# Designing a minibinder against the tryptophan site of MsrB

A loop tryptophan, together with nearby phenylalanine, cysteine and threonine side chains, offers a binder a largely nonpolar patch on this target, the peptide methionine sulfoxide reductase MsrB from the Patescibacteria group.

Target sequence: MKKDEELTPEQYQVCRMRGTEAPFSGKYLENKESGMYNCVVCGSPLFSSNTKFESGTGWPSFYDVAKTGTVKLKDDSSHGMNRTEVVCTVCDAHLGHVFDDGPTDKTGKRYCINSVALDFKPKKD

Starting design, a helical minibinder of 65 residues: QSELELKNRLYSMLMAMDEREVRRRIRKRLGEGISEKRMEREIRKEMRRLLREILRRIEEYMRSQ

Modelled complex:
């Protein structure tokens, strides 16, 4: 697990200060490789590439988590909105938010996640 | 810092846009029969347009300080 002083300023701003990275800026937005998206802070597996989908919204989008319990969901009333925050269960890193406007033929959920909070591990043969 | 906080607030508002409502507006403009691939491109265009407007407003605010 990375200590706070081991995070880049951008990682700290997102993961610890609950910031939102600029849309279309994240290194995993266009990533189509097979593998696992881990928490950048603690390495916990968070999202599988198998659940990644193109939403058009400018952030990586997933319709499900990698496994039950890998994230926690918290009510979020900041900025005058009612949202559901997604945090890493192990280290409480802020990851993003989840919405109910996702693919109806899947879970109906859209986990909208900051690339800065993720560390992608490609699947090996 | 004040600029960073303003950016984070505005990006958060963009992230929270209801995708169903965005889709509804696009269908109203372009028709109910557009493909999902076309819809995806139109959502991306709208999000990029809104981002440019936000960045312009931030620049204007910062100049007025």
């Amino acid at each position: 697990m990375k200590k706070d002083e081991e995070l880049t300023p951008e990682q700290y701003q997102v993961c610890r200060m609950r910031g939102t990275e600029a849309p279309f800026s994240g290194k995993y937005l266009e990533n189509k490789e097979s593998g696992m998206y881990n928490c950048v802070v603690c390495g916990s597996p968070l999202f599988s590439s198998n659940t990644k989908f193109e939403s058009g919204t400018g952030w990586p989008s997933f319709y499900d988590v990698a496994k039950t319990g890998t994230v926690k969901l918290k009510d979020d009333s900041s900025h005058g909105m009612n949202r559901t925050e997604v945090v890493c269960t192990v280290c409480d890193a802020h990851l993003g938010h989840v919405f109910d406007d996702g693919p109806t033929d899947k879970t109906g959920k859209r986990y909208c996640i900051n690339s800065v909070a993720l560390d992608f591990k490609p699947k090996k043969d | 810092q004040s600029e960073l906080e303003l950016k984070n607030r505005l990006y958060s508002m963009l992230m929270a846009m209801d995708e169903r409502e965005v889709r509804r507006r696009i269908r109203k403009r372009l028709g109910e029969g557009i493909s999902e691939k076309r819809m995806e491109r139109e959502i991306r265009k709208e999000m990029r347009r809104l981002l440019r407007e936000i960045l312009r407003r931030i620049e204007e605010y910062m100049r007025s300080q």

All structures and outcomes here came from a structural model, so they are plausible predictions that have not been checked by experiment. Each variant was made from the best design so far and compared with it.

## Where helices 1 and 3 met the target

The first variant, S12->W in binder helix 1, was predicted to impair binding severely. The serine had formed a hydrogen bond to target T20, and with tryptophan there the binder could not be placed reliably. The large indole probably needed more room than this spot offered, and the starting design stayed.

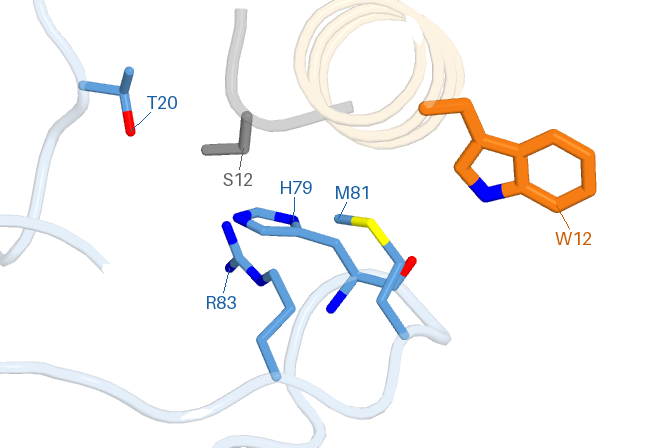
S12->W laid onto the earlier design's pose, with the old side chain in gray, the new one in orange and target T20, H79, M81 and R83 in blue. The close-ups each come from a single predicted structure, whose polar contacts are dashed; some don't hold up in repeat predictions, and the text doesn't count them.

L4->V, near the beginning of the same helix, left predicted binding about the same. Leucine had rested against target Q13, whereas the shorter valine made no lasting contact, suggesting that this interaction contributed little. L4 was kept.

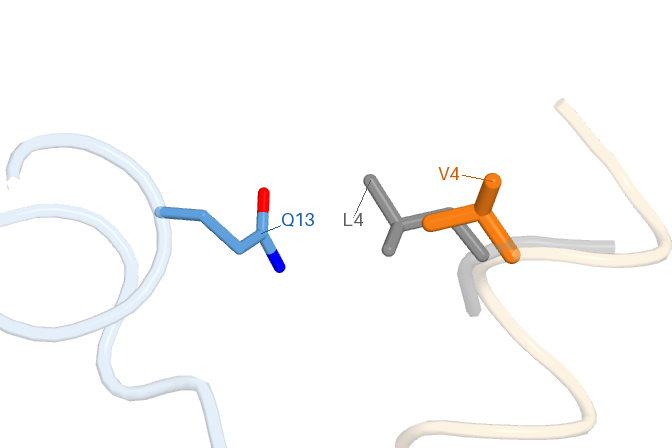
L4->V beside target Q13.

In helix 3, R48->E was predicted to impair binding greatly. Arginine had lain against target F24, and the variant had no dependable bound arrangement. An aromatic ring generally suits a long, positive side chain better than a shorter, negative one, which may explain the result.

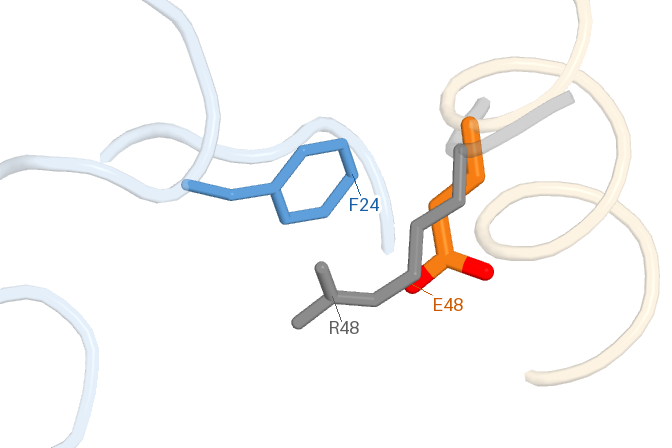
R48->E beside target F24.

Together, M15->I and I43->G were predicted to impair binding sharply. Binder M15 had nestled among target T20, W59, F99 and C112, while binder I43 had touched target G56. No trustworthy complex emerged for the pair. Isoleucine branches close to the backbone, and glycine removes a side chain and tends to loosen helices, so either could have been responsible. Neither was kept.

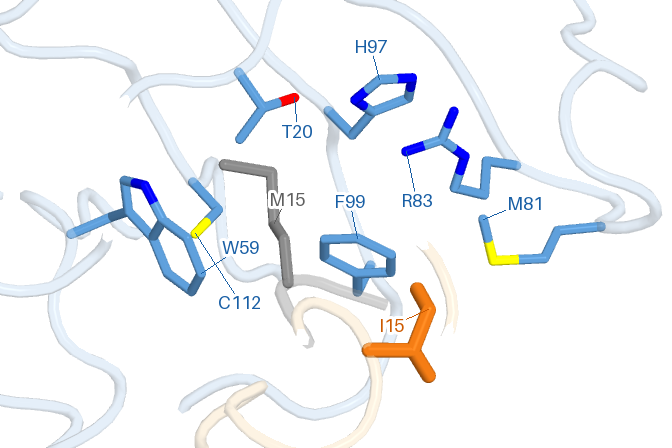
M15->I laid onto the earlier design's pose, near target T20, W59, F99 and C112.

## The beginning of helix 2, opposite target D101 and R110

E19->V, at the start of binder helix 2, was predicted to improve binding. Glutamate had formed a salt bridge with target R110, but it also sat close to the negative charge of target D101. Valine preserved the backbone hydrogen bond to D101 and packed against both residues, and binder M15 gained a backbone hydrogen bond to R110. Relief of repulsion apparently outweighed the lost salt bridge. This became the best design so far, and V19 was carried forward.

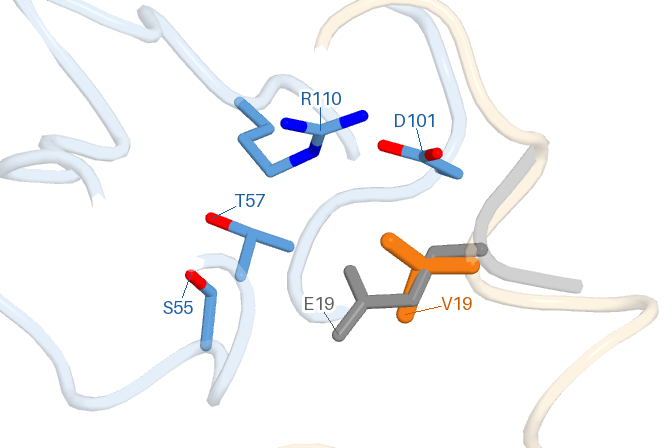
E19->V with target S55, T57, D101 and R110.

The replacement M17->Y, in the preceding binder loop, was predicted to impair binding. Methionine had made a backbone hydrogen bond to target R110, whereas tyrosine only grazed target D101 and R110. The bond from binder M15 to R110 also disappeared. The ring may have shifted the loop, and M17 stayed.

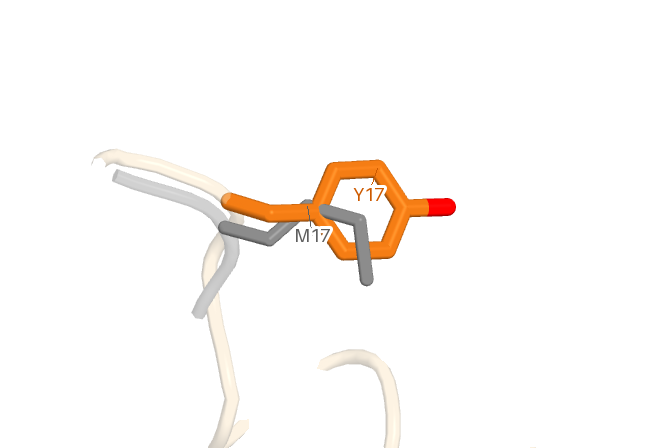
M17->Y, with no target residue close enough to be drawn.

Predicted binding hardly changed with R20->N. Both side chains lay against target D101. Binder R23 gained a hydrogen bond to the D101 backbone, while target R110 lost its backbone bonds from binder M15 and M17 and its packing with V19. Either these changes balanced or the R110 contacts mattered little. The replacement was not adopted.

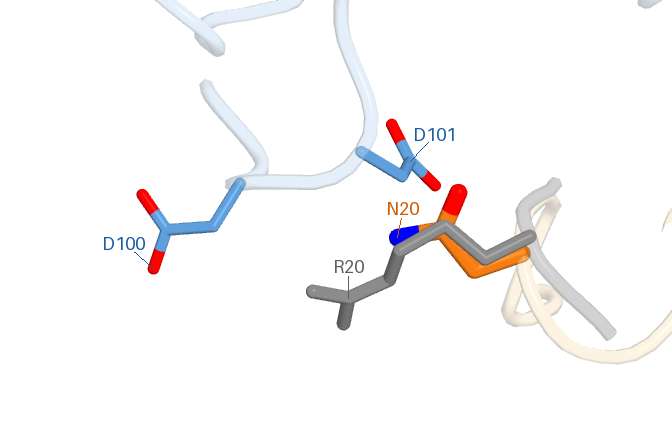
R20->N beside target D100 and D101.

## Helix 1 over target T20 and W59

Combining S12->L with M47->V made no clear difference to predicted binding. Leucine exchanged the serine's hydrogen bond to target T20 for packing against target R83 and H97, and binder M15 lost touch with T20. Valine retained the methionine's contacts with target F24 and T57. The serine's bond therefore seemed dispensable, at least in this pair, supporting size as the earlier problem with tryptophan. The best design so far was unchanged.

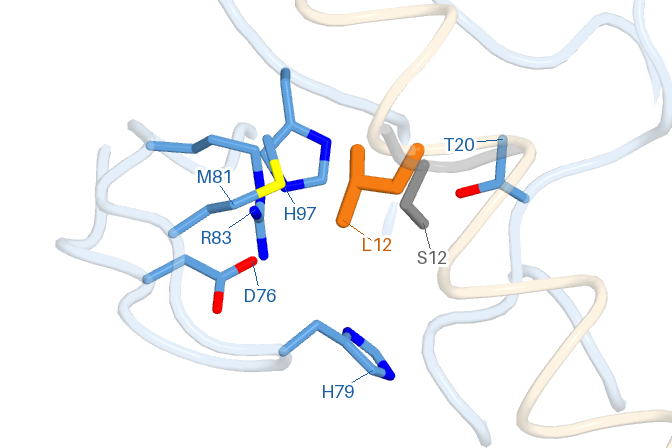
S12->L among target T20, H79, M81, R83 and H97.

On its own, M15->F was predicted to impair binding. Phenylalanine still touched target T20, W59, F99 and C112 and also reached G96 and H97, but the backbone bond to target R110 was lost. Binder A16 moved from target F99 to M81, and binder L4 and M13 lost their contacts with target Q13 and M81. The rigid ring probably nudged the helix where flexible methionine had fitted easily, so M15 stayed.

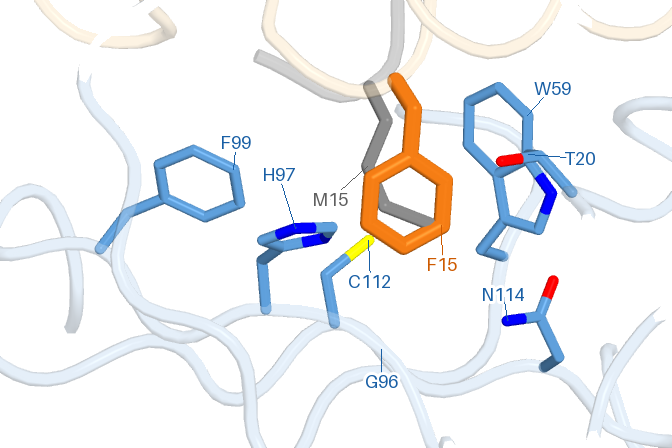
M15->F among target T20, W59, G96, H97, F99 and C112.

## The target loops bearing D101, P23 and F24

D18->L, in the binder loop, was predicted to impair binding drastically and was dropped. Aspartate had sat near the like charge of target D101, yet the leucine variant could not be docked with any certainty. The contacts did not explain this. Aspartate often stabilizes turns and caps helices, so it may have been shaping the entrance to helix 2.

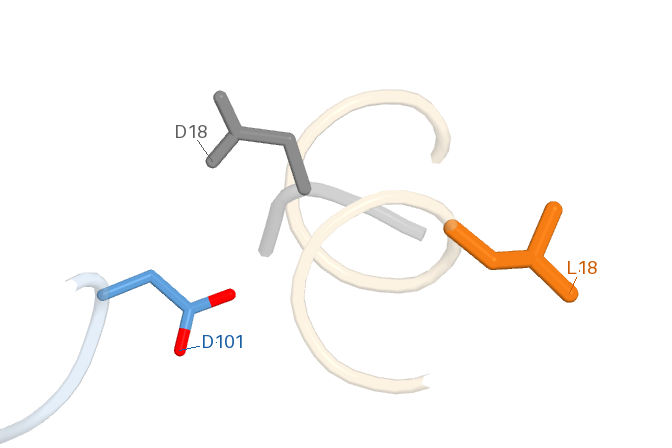
D18->L laid onto the earlier design's pose, near target D101.

The pair R20->A and L51->G was predicted to impair binding heavily. The old side chains had packed against target D101 and P23, respectively, and the new ones scarcely reached them. Binder N8, Y11 and S12 picked up contacts with target Q13, E21 and R83, but binder A16 left target F99, and the backbone bonds to target R110 vanished. Trimming both places may have let the binder shift, although their effects could not be separated. Both were discarded.

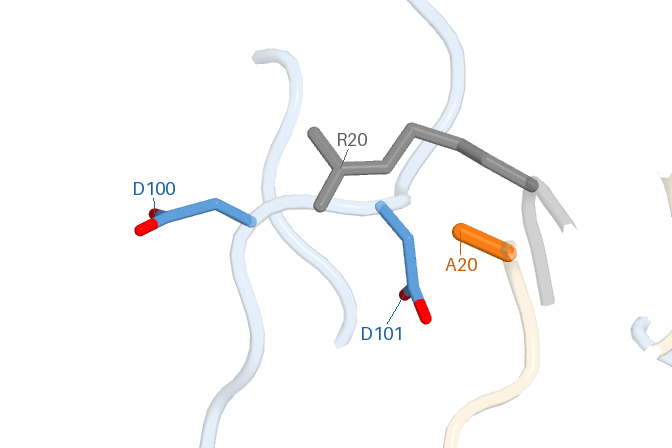
R20->A beside target D100 and D101.

A variant carrying Y11->W and R48->I was predicted to impair binding. Tryptophan kept the tyrosine's contacts with target T20, A22 and P23 and added E21. Isoleucine lay against target F24 as arginine had, now joined by binder L51. However, binder A16 again left target F99, and the backbone bonds to target R110 were lost. Extra packing along this loop may have cost some fit elsewhere, though neither replacement could be singled out. The pair was set aside.

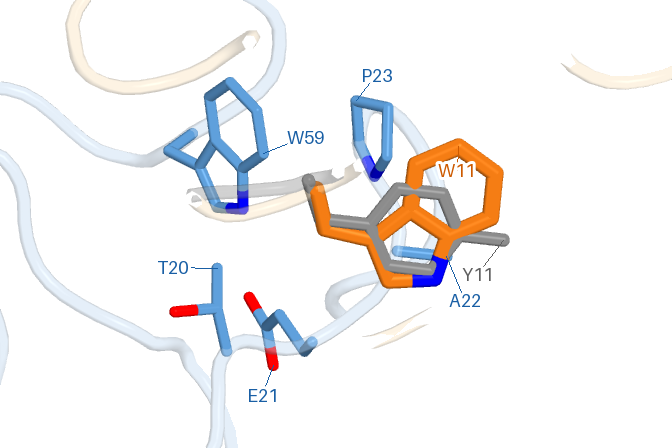
Y11->W with target T20, E21, A22, P23 and W59.

With R48->K, binding was predicted to stay much as it was. Lysine rested against target F24 just as arginine did. Alongside the glutamate variant and the less conclusive isoleucine one, this suggested a preference for a long, positive side chain. R48 remained.

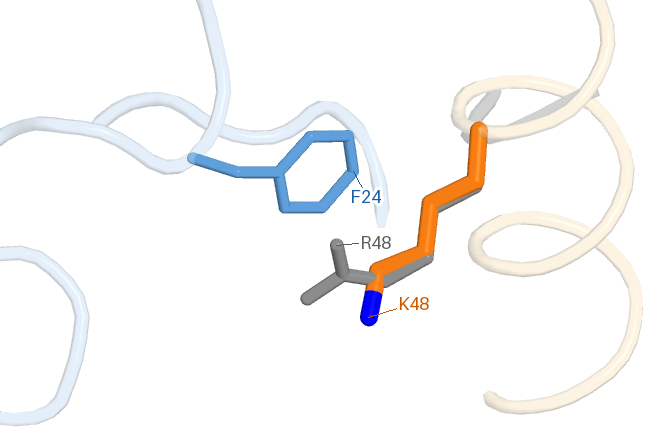
R48->K beside target F24.

## Helix 1 along target M81 and F99

L4->K together with M13->V had little effect on predicted binding. Lysine gave up the leucine's contact with target Q13, while valine still touched target M81 as methionine had. Binder M15 lost its backbone bond to target R110, again without evident cost. Both edited positions appeared tolerant, but neither replacement was carried forward.

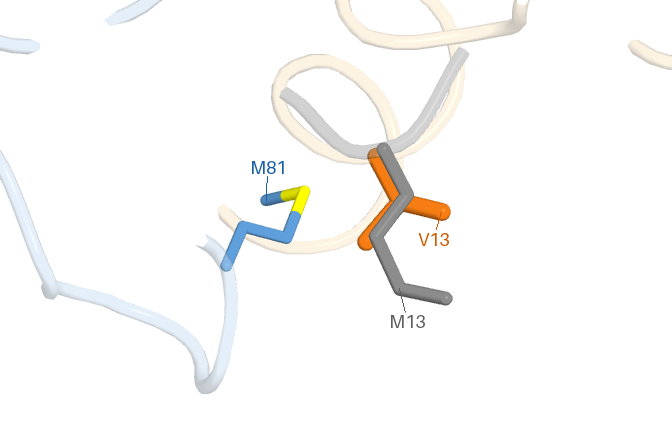
M13->V beside target M81.

The neighboring replacements M15->Y and A16->M were predicted to impair binding strongly. Tyrosine kept the contacts with target T20, W59 and C112, added H97, and formed hydrogen bonds to the backbones of H97 and C112, but lost F99 and the bond to R110. Binder residue 16 also left target F99, for M81 and R83. Binder L14 and R44 gained contacts, while L4, R9 and Y11 lost theirs with target Q13, H79 and T20. The combined bulk probably displaced helix 1, and the variant was rejected despite its new hydrogen bonds.

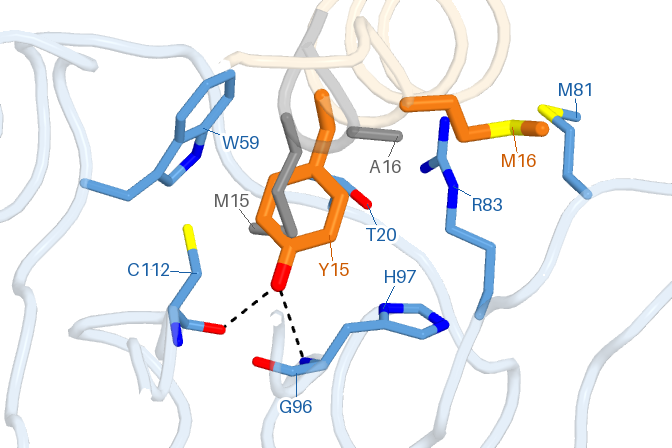
M15->Y and A16->M among target T20, W59, M81, R83, H97 and C112.

## The flanks of the site at target E54, M81 and D101

The pair V22->M and E40->I was predicted to improve binding. Binder residue 22 had no lasting target contact before or after. In helix 3, binder E40 had pressed against the similarly charged target E54, whereas isoleucine packed against both E54 and S55. Removing that repulsion was the likelier explanation, although an effect of M22 within the binder could not be excluded. Both replacements joined V19 in the best design so far.

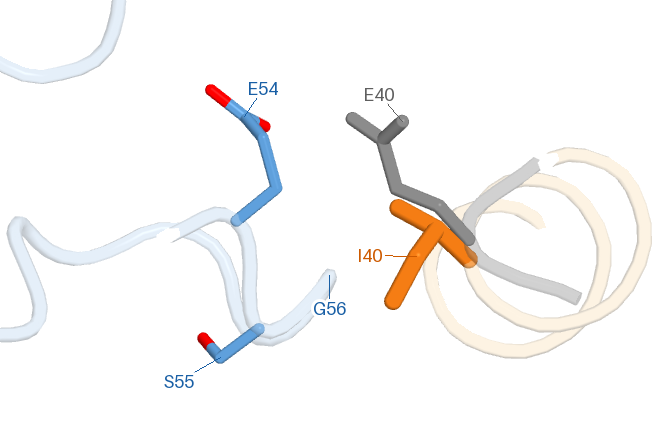
E40->I with target E54, S55 and G56.

M13->Q with L50->A was predicted to leave binding essentially unchanged. The new glutamine lay against target M81 as methionine had, and binder residue 50 made no persistent contact in either form. Position 13 thus seemed to accept polar as well as nonpolar side chains. Neither replacement was kept.

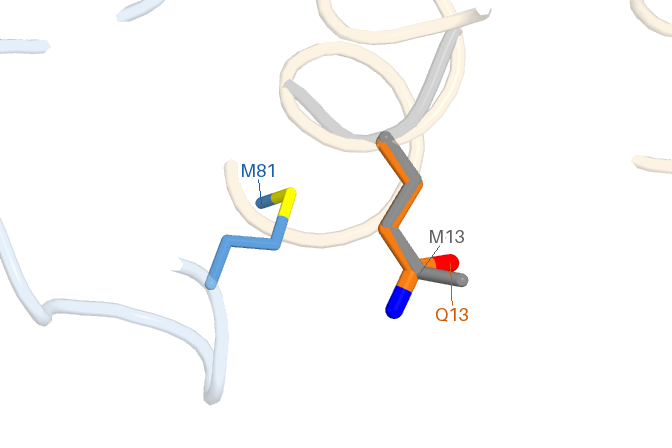
M13->Q beside target M81.

Making L14->F and R44->E together was predicted to impair binding. Phenylalanine maintained the leucine's contact with target W59. Binder R44 had packed against target F24 and formed a salt bridge with target E54, and glutamate kept only the packing. Binder L4 also lost touch with target Q13. Putting a negative charge back near E54 was a plausible cause, though the phenylalanine may have contributed. L14 and R44 stayed.

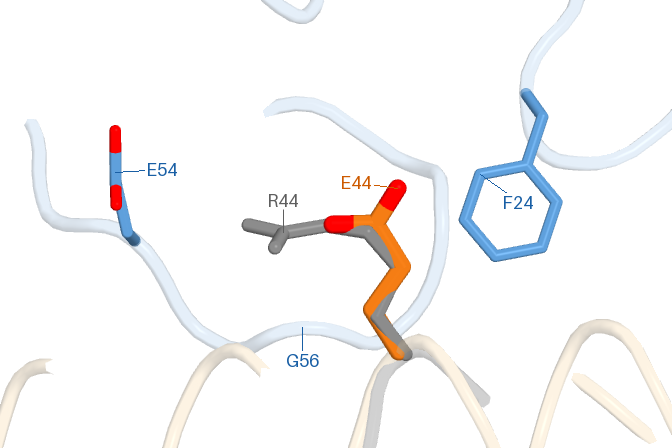
R44->E with target F24, E54 and G56.

At the start of helix 2, V19->P was predicted to impair binding. Proline still packed against target D101 and R110, but the backbone hydrogen bond to D101 was gone. Glutamate and valine had both made that bond, and proline has no amide hydrogen to donate, which probably explained the result. V19 was retained.

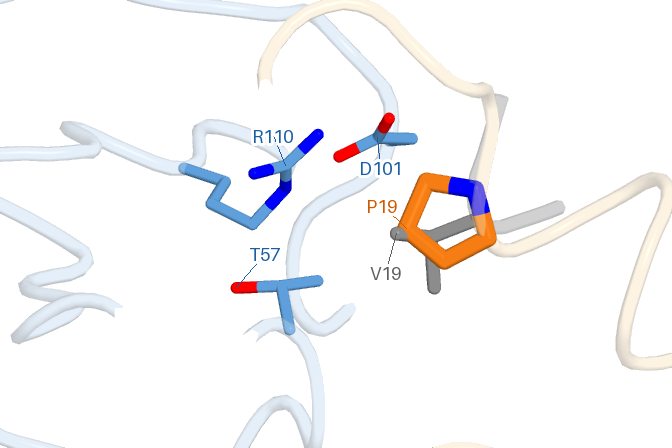
V19->P with target T57, D101 and R110.

## The whole interface

The best design overall carried E19->V, V22->M and E40->I, which together were predicted to improve binding greatly over the start.

Final sequence: QSELELKNRLYSMLMAMDVREMRRRIRKRLGEGISEKRMIREIRKEMRRLLREILRRIEEYMRSQ

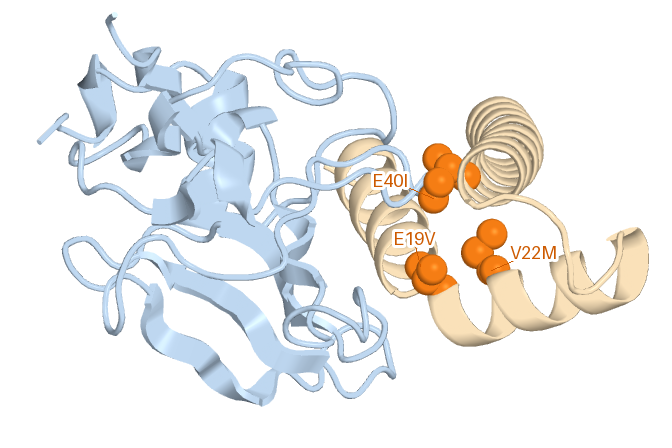
The final complex, with the target in pale blue, the binder in pale orange and the side chains that differ from the start as orange spheres.

At the center, the predictions favored a flexible methionine at binder position 15, fitted among target T20, W59, F99 and C112, with a small alanine beside it at 16. Binder Y11 and L14 supplied the surrounding packing. Position 12 suited serine and, in a paired variant, leucine, while positions 4 and 13 were forgiving.

On the flanks, the predictions favored nonpolar side chains facing the target's acids: binder V19, with its backbone free to bond to target D101, and probably binder I40 against target E54. Long, positive side chains appeared to suit binder positions 44 and 48 beside target F24. Binder I43, M47 and L51 completed the packing along helix 3.

The predictions disfavored aromatic rings at binder positions 12, 15 and 17, proline at 19, and negative charge at 48 and probably 44. Both pairs that put glycine into helix 3 also fared poorly. Finally, aspartate was strongly preferred to leucine at binder position 18 despite the nearby target D101, so an acid facing another acid may still be worth keeping if it could be shaping the binder's own backbone.